# Fitting a helical minibinder to a ferredoxin-type protein

A lone phenylalanine sits among the leucines, isoleucines and lysines of the site we are looking at today. It belongs to our target, a 4Fe-4S ferredoxin-type domain-containing protein from Gammaproteobacteria, which we pair with a 64-residue minibinder.

Here is the target: MYFEKLNSLYSEKCVYCGMCLEHCPTYAVTKNESESPRGRISLISALNNGDLEVNIRSLTHINNCVLCLSCQKTCPANVNFQNIMETFRNKNFKNLSHKTKISLFINKVHMILKITFHKIKLL

And here is our starting binder: SKEKVIKQIIDQLEQKIKTLGEVLKRIKDSKDNGDDEDFILNLIEGIVIILEIINLIIDLILLQ

Predicted structure:
């Protein structure tokens, strides 16, 4: 739809340089591209374009972001990561079943615990 | 500057504390209404926010 096209236009500023990776807490503990800022931009673009059907794995990766915005602060292309994430979440998370929401939040608790223990090791 | 980063973290903490207050009200309201599904969902959301607050506090400590 045209709303997905507008959100895709914001993601087109991303040049996939990888400067965001070293600042992303979910990437630090997983080394999984789908848990990185640029990886989430790619997932959102694919979901918005219809290249990927909405699925629990993609929603989990997008929901796991804690919106610390360290990536946005260091982005040389000035990608508005906050807007991309908030626009996608507002459209795609509001009508999810309680069962799906609980699953997403349980995964997020697990992810945040991993981040917490990783940071504690740095103390 | 380090002062600017500290101020940003404190601003995020203020926002998370405000959101936690809203979630606590929803937990109470869903319990009073007997809506067990909303109660569980709101409780898990509260746990997520508390963990996020803990992470922001750790970030302040790491800046020292």
């Amino acid at each position: 739809m045209y709303f997905e096209k507008l959100n895709s236009l914001y993601s087109e500023k991303c040049v996939y340089c990888g400067m965001c990776l070293e600042h992303c807490p979910t990437y630090a503990v997983t080394k999984n591209e789908s848990e990185s800022p640029r990886g989430r931009i790619s997932l959102i673009s694919a979901l918005n374009n219809g290249d990927l059907e909405v699925n629990i794995r993609s929603l989990t990766h997008i929901n796991n972001c804690v919106l610390c915005l360290s990536c946005q602060k260091t982005c040389p292309a000035n990608v508005n990561f906050q807007n991309i994430m908030e626009t996608f979440r507002n459209k795609n998370f509001k009508n999810l079943s309680h069962k799906t929401k609980i699953s997403l939040f349980i995964n997020k608790v697990h992810m945040i615990l991993k981040i917490t223990f990783h940071k504690i090791k740095l103390l | 500057s380090k002062e600017k980063v500290i101020k940003q973290i404190i601003d995020q903490l203020e926002q998370k504390i405000k959101t936690l207050g809203e979630v606590l009200k929803r937990i109470k309201d869903s319990k009073d209404n007997g809506d067990d599904e909303d109660f569980i969902l709101n409780l898990i959301e509260g746990i997520v926010i508390i963990l996020e607050i803990i992470n922001l506090i750790i970030d302040l400590i790491l800046l020292q």

Every structure and binding effect we discuss is computed rather than measured.

At the outset, the binder's second helix lies along the target from H98 to L123, passing that phenylalanine, F105, while its first helix reaches target K73. Each round mutates the best design so far, which we call the template. Mutations are always in the binder.

## Round 1: L62->D

Of the two, the template and the L62->D variant, the better predicted binder is the template, by far. Near the end of the binder's second helix, L62 nestles against target L122 and L123. Aspartate offers those leucines a charge, a likely mismatch, though the variant cannot be placed reliably enough to inspect.

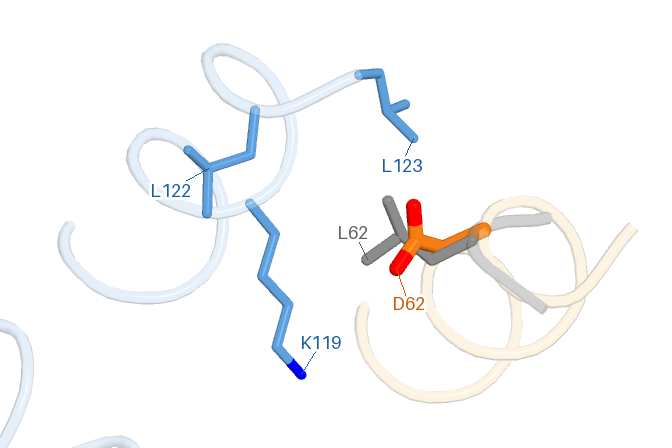
L62->D, with the old side chain in gray, the new one in orange, and target K119, L122 and L123 in blue. Throughout, dashed lines are the polar contacts of just the one model drawn; the text goes by what most predictions agree on, which may be fewer bonds.

## Round 2: E37->Q + I47->V + L51->S

With these three mutations in place, predicted binding falls steeply. In the template, E37 rests against target H98, I47 grazes target V109, and L51 meets target V109, I112 and L113. The variant has no dependable bound arrangement. We might suspect the small, polar serine facing a greasy patch, but we cannot separate its effect from the others.

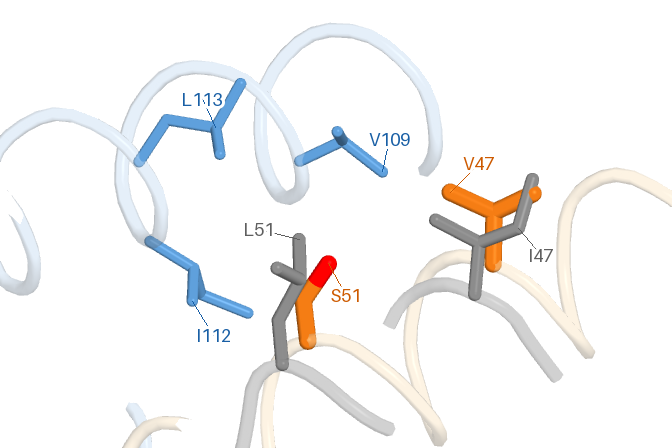
L51->S and I47->V beside target V109, I112 and L113.

## Round 3: L62->I

Modelled binding with L62->I holds. The side chain keeps target L123 and trades L122 for K119. A similarly sized hydrocarbon seems to serve about as well, and with no clear gain we keep leucine.

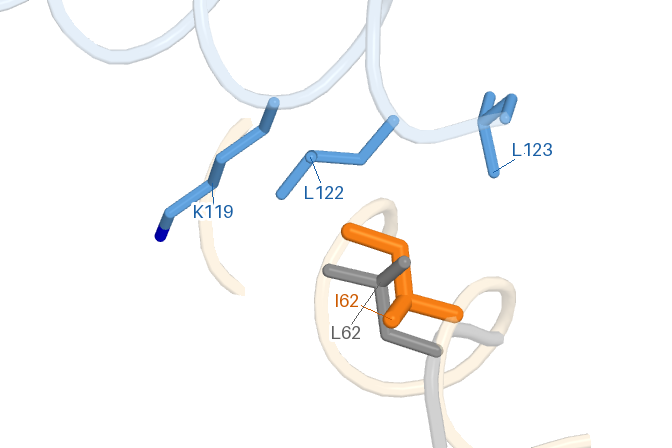
L62->I beside target K119, L122 and L123.

## Round 4: I44->M

For the I44->M variant, we'd expect binding to be stronger than the template's. Isoleucine, on the second helix, touches target I102, F105 and I106, and methionine retains I102 and F105. Around it, binder I47 gains F105 and binder L62 gains target K119. Meanwhile, binder D38 loses its hydrogen bond to target H98, and binder L41 and L51 part from target F105 and L113, respectively.

Perhaps the flexible, unbranched methionine lets the helix settle more comfortably against the aromatic ring. This variant becomes our template.

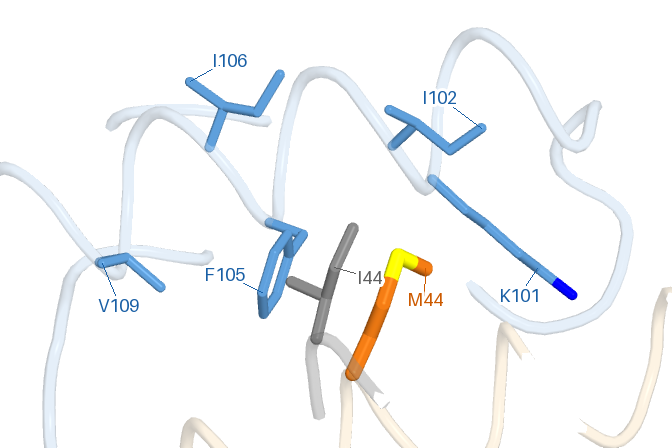
I44->M among target K101, I102, F105, I106 and V109.

## Round 5: Q12->D

Now, when it comes to Q12->D, predicted binding gets worse. In the template's first helix, Q12 hydrogen-bonds to the target's loop backbone at L67 and C68 and leans on C68. Aspartate makes no lasting contact, and the salt bridge from binder E52 to target K108 disappears too. A short, charged group appears poorly suited to this loop.

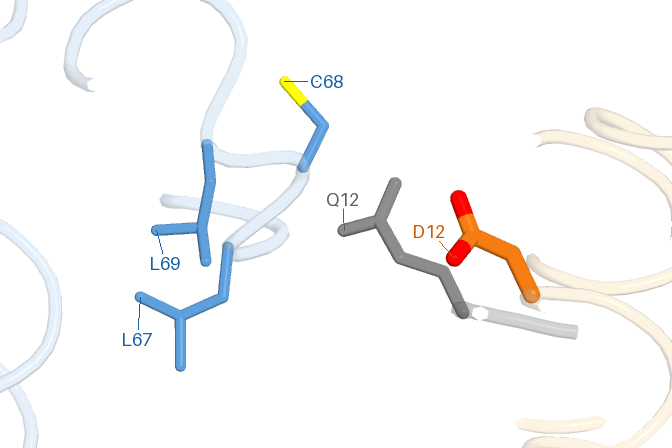
Q12->D beside target L67, C68 and L69.

## Round 6: M44->K

The computed outcome of M44->K for engagement of the target is a large loss. Lysine is long and flexible like methionine, but would bring a charge to target I102 and F105. Burying that charge is probably costly, although we have no trustworthy complex in which to check.

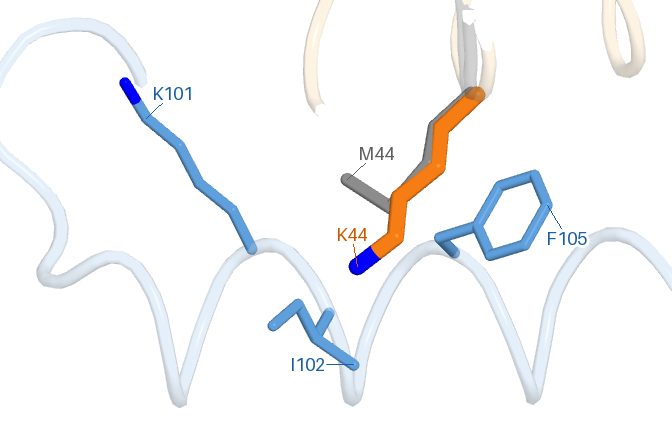
M44->K, laid onto the earlier design's pose, with target K101, I102 and F105.

## Round 7: L41->D

Between the template and the L41->D variant, neither is clearly the better predicted binder. Leucine, on the second helix, lies against target H98 and K101, whereas aspartate hydrogen-bonds to the histidine and forms a salt bridge with the lysine. Binder Q8, I40 and M44 also pick up target K73, H98 and K101, respectively. Charge seems tolerable here because it finds partners, but the template stays.

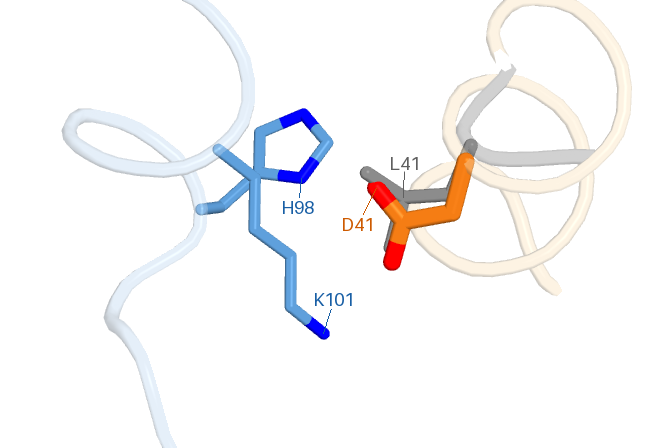
L41->D beside target H98 and K101.

## Round 8: Q8->V + M44->W + L62->Q

With this trio in place, expected binding drops sharply. Binder Q8 only brushes the target around C68 and K73, and valine has no stable contact. Tryptophan keeps target F105 but exchanges I102 for I106 and V109. Glutamine at 62 keeps target L123 and hydrogen-bonds to the K119 backbone, but gives up L122.

Elsewhere, binder D38 and L41 gain contacts, while binder Q12 loses target C68 and binder I47 loses F105. Bulk at 44 or polarity at 62 could be responsible, but this round isolates neither.

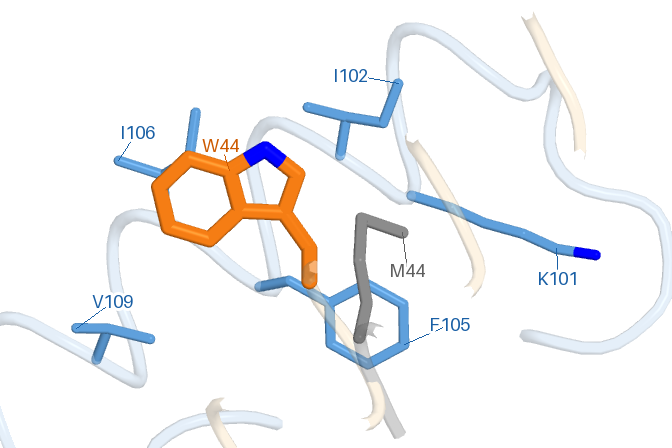
M44->W among target K101, I102, F105, I106 and V109.

## Round 9: E37->D + M44->F + N55->V

Predicted binding with these mutations worsens. Aspartate at 37 still touches target H98 but loses the hydrogen bond. Phenylalanine at 44 keeps target F105 without I102. Valine at 55 replaces hydrogen bonds to target T116 and K119 with nonpolar contact to I115 and K119. Each mutation surrenders something, so we cannot single one out.

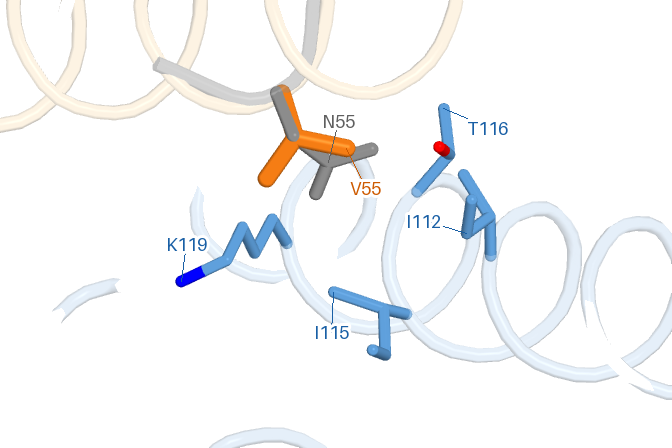
N55->V beside target I112, I115, T116 and K119.

## Round 10: I58->L

For I58->L, we'd expect binding on par with the template's. Isoleucine, late in the second helix, meets target K119, and leucine reaches T116 and I120 as well. Notice that touching more residues need not improve a design. We keep isoleucine.

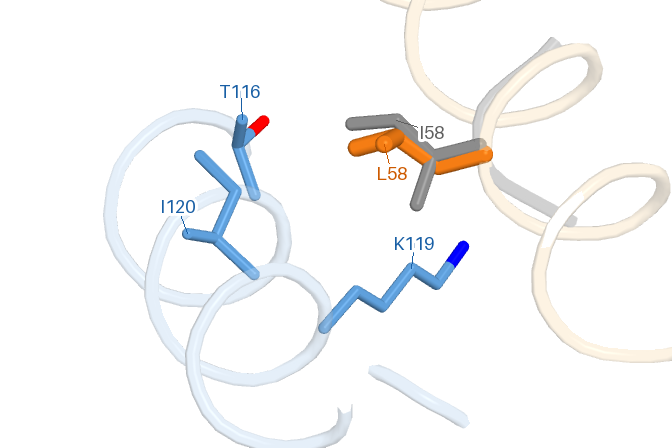
I58->L beside target T116, K119 and I120.

## Round 11: N55->Y

When it comes to N55->Y, modelled binding stays about where it is. Asparagine's hydrogen bonds to target T116 and K119 go, and the tyrosine spreads across target P25, V66, I115, T116 and K119. Binder Q15 and L56 gain target Q82 and C68, respectively, while binder Q12 shifts from target C68 toward L69. Broader packing may offset the lost hydrogen bonds. Asparagine stays.

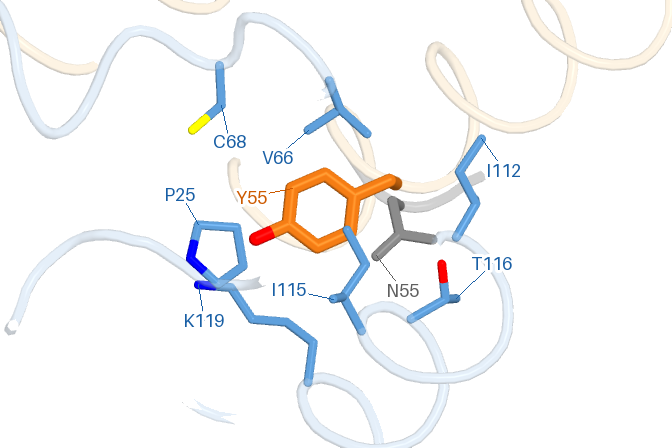
N55->Y among target P25, V66, C68, I112, I115, T116 and K119.

## Round 12: L62->Y

The predicted result of L62->Y is a large loss of binding. Leucine lies against target K119, L122 and L123, and tyrosine keeps only L123. Since isoleucine is tolerated in the starting design, this spot seems to prefer a compact aliphatic group to a broad ring with a polar tip.

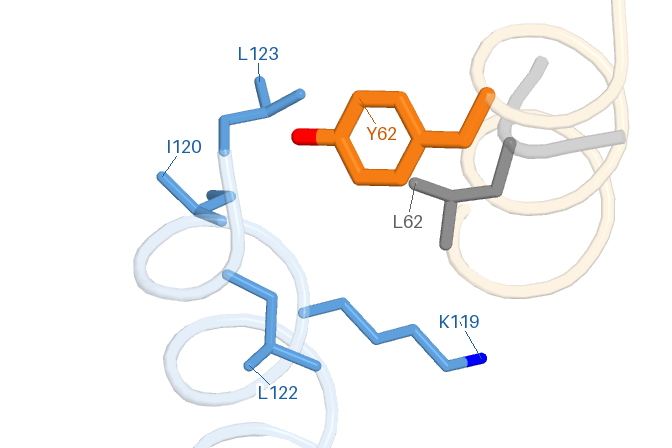
L62->Y beside target K119, I120, L122 and L123.

## Round 13: L62->D

Of the M44 template and its L62->D variant, the far better predicted binder is the template. This time we can inspect the contacts: aspartate retains target L123 but loses K119 and L122. A new hydrogen bond from binder Q8 to target K73 does not compensate, which supports our reading that position 62 needs hydrocarbon.

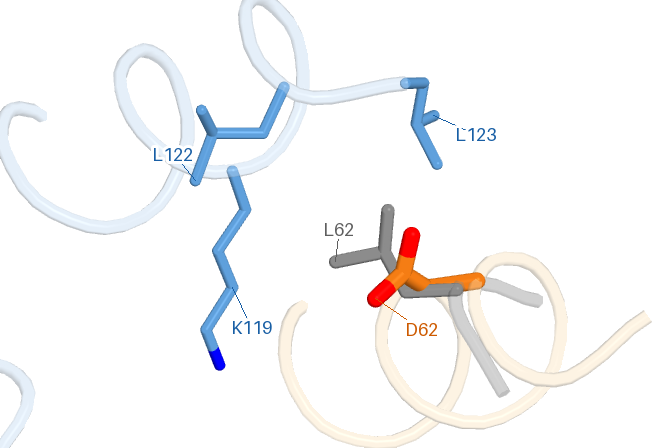
L62->D beside target K119, L122 and L123.

## Round 14: Q12->T + I49->L + D59->N

With these three in place, predicted binding rises. Threonine gives up glutamine's hydrogen bonds to the target backbone but stays against C68. Binder position 49 has no persistent target contact before or after. At 59, a salt bridge with target K119 becomes a neutral side chain's hydrogen bond.

Elsewhere, binder Q15 gains a hydrogen bond to target Q82, and binder N55 and L56 settle against target I115 and C68, respectively. The benefit may lie in that wider adjustment, though this round alone cannot assign credit. All three mutations enter the template.

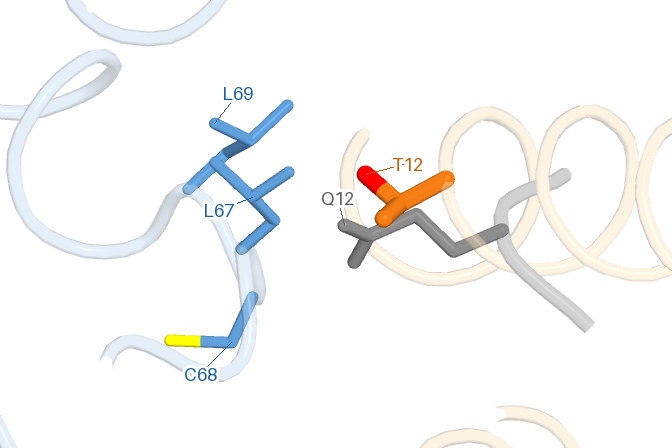
Q12->T beside target L67, C68 and L69.

## Round 15: T12->Q

Computed binding with T12->Q worsens. Glutamine recovers a hydrogen bond to the backbone of target L67, but binder Q15 loses target Q82, and binder K16 and E52 both lose target V66. This reversal isolates position 12, showing that threonine contributes in this template. A compact, uncharged residue may let its neighbours approach the loop, which would also fit aspartate's poor showing.

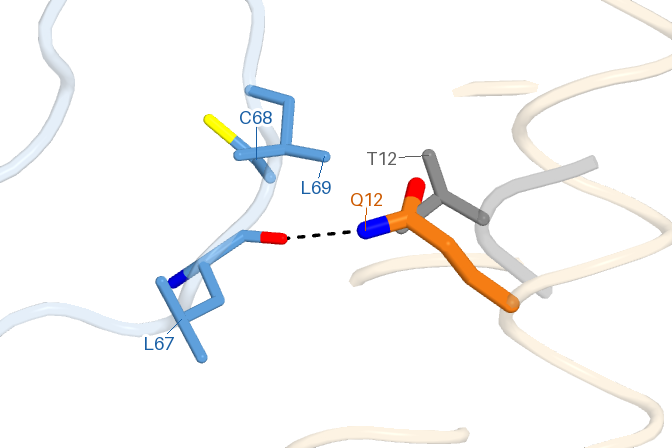
T12->Q beside target L67, C68 and L69.

## Round 16: L56->M

For the L56->M variant, we'd expect binding much like the template's. Both side chains reach from the second helix to target C68, apparently supplying equivalent nonpolar surface. We keep leucine.

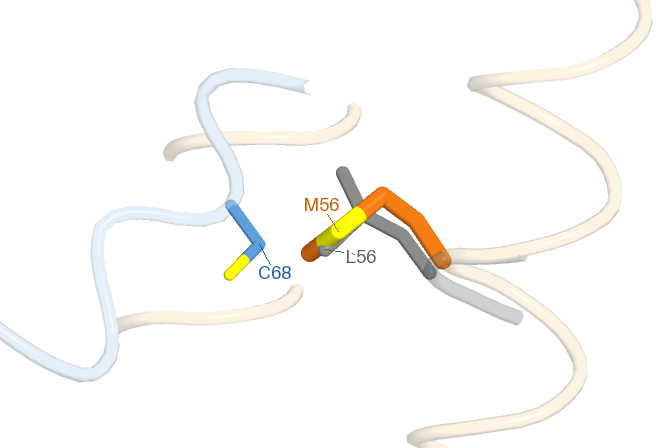
L56->M beside target C68.

## Round 17: K2->R

As for K2->R, predicted binding stays level. Neither residue, at the start of the first helix, makes sustained contact with the target, and the positive charge is preserved. The template is unchanged.

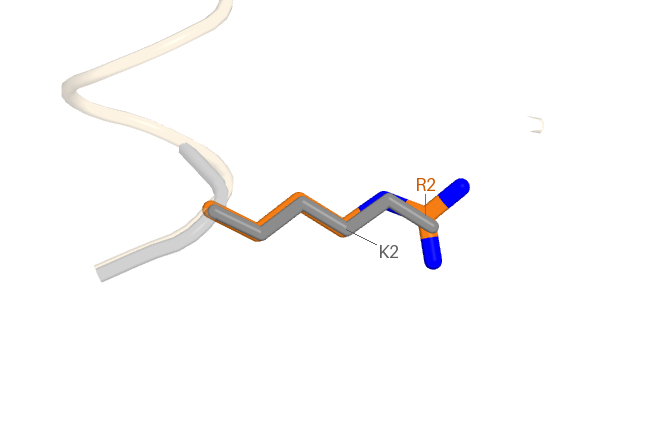
K2->R, with no target residue near enough to draw.

## I44->M + Q12->T + I49->L + D59->N together

Our best design is the one from round 14, carrying these four mutations. It is predicted to bind far better than the starting binder, and its interface is modelled with confidence.

Here is its sequence: SKEKVIKQIIDTLEQKIKTLGEVLKRIKDSKDNGDDEDFILNLMEGIVLILEIINLIINLILLQ

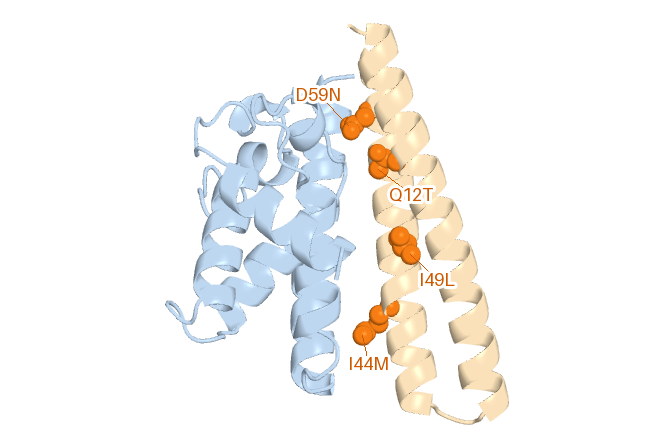
The whole final complex, with the target in pale blue, the binder in pale orange, and side chains that differ from the start as orange spheres.

So what does this target want? The predictions favor a nonpolar stripe along the binder's second helix. There, M44, I47 and V48 gather around target F105, L51 meets target V109 and I112, and L62 covers target K119, L122 and L123. Flexible methionine is the preferred choice at 44, and leucine or isoleucine suits 62.

Polar partners line that stripe: binder E37 with target H98, binder E52 with target K108, and binder N55 and N59 with target K119. On the first helix, the predictions favor small, neutral threonine at 12 against target C68, with binder Q15 and K16 hydrogen-bonding nearby. Binder positions 41, 55, 56 and 58 allow some latitude.

For predicted binding, the things to avoid are lysine at 44, aspartate at 12, and aspartate or tyrosine at 62. Charge appears acceptable where the target offers a partner, while its greasy patches favor nonpolar side chains of a fitting shape.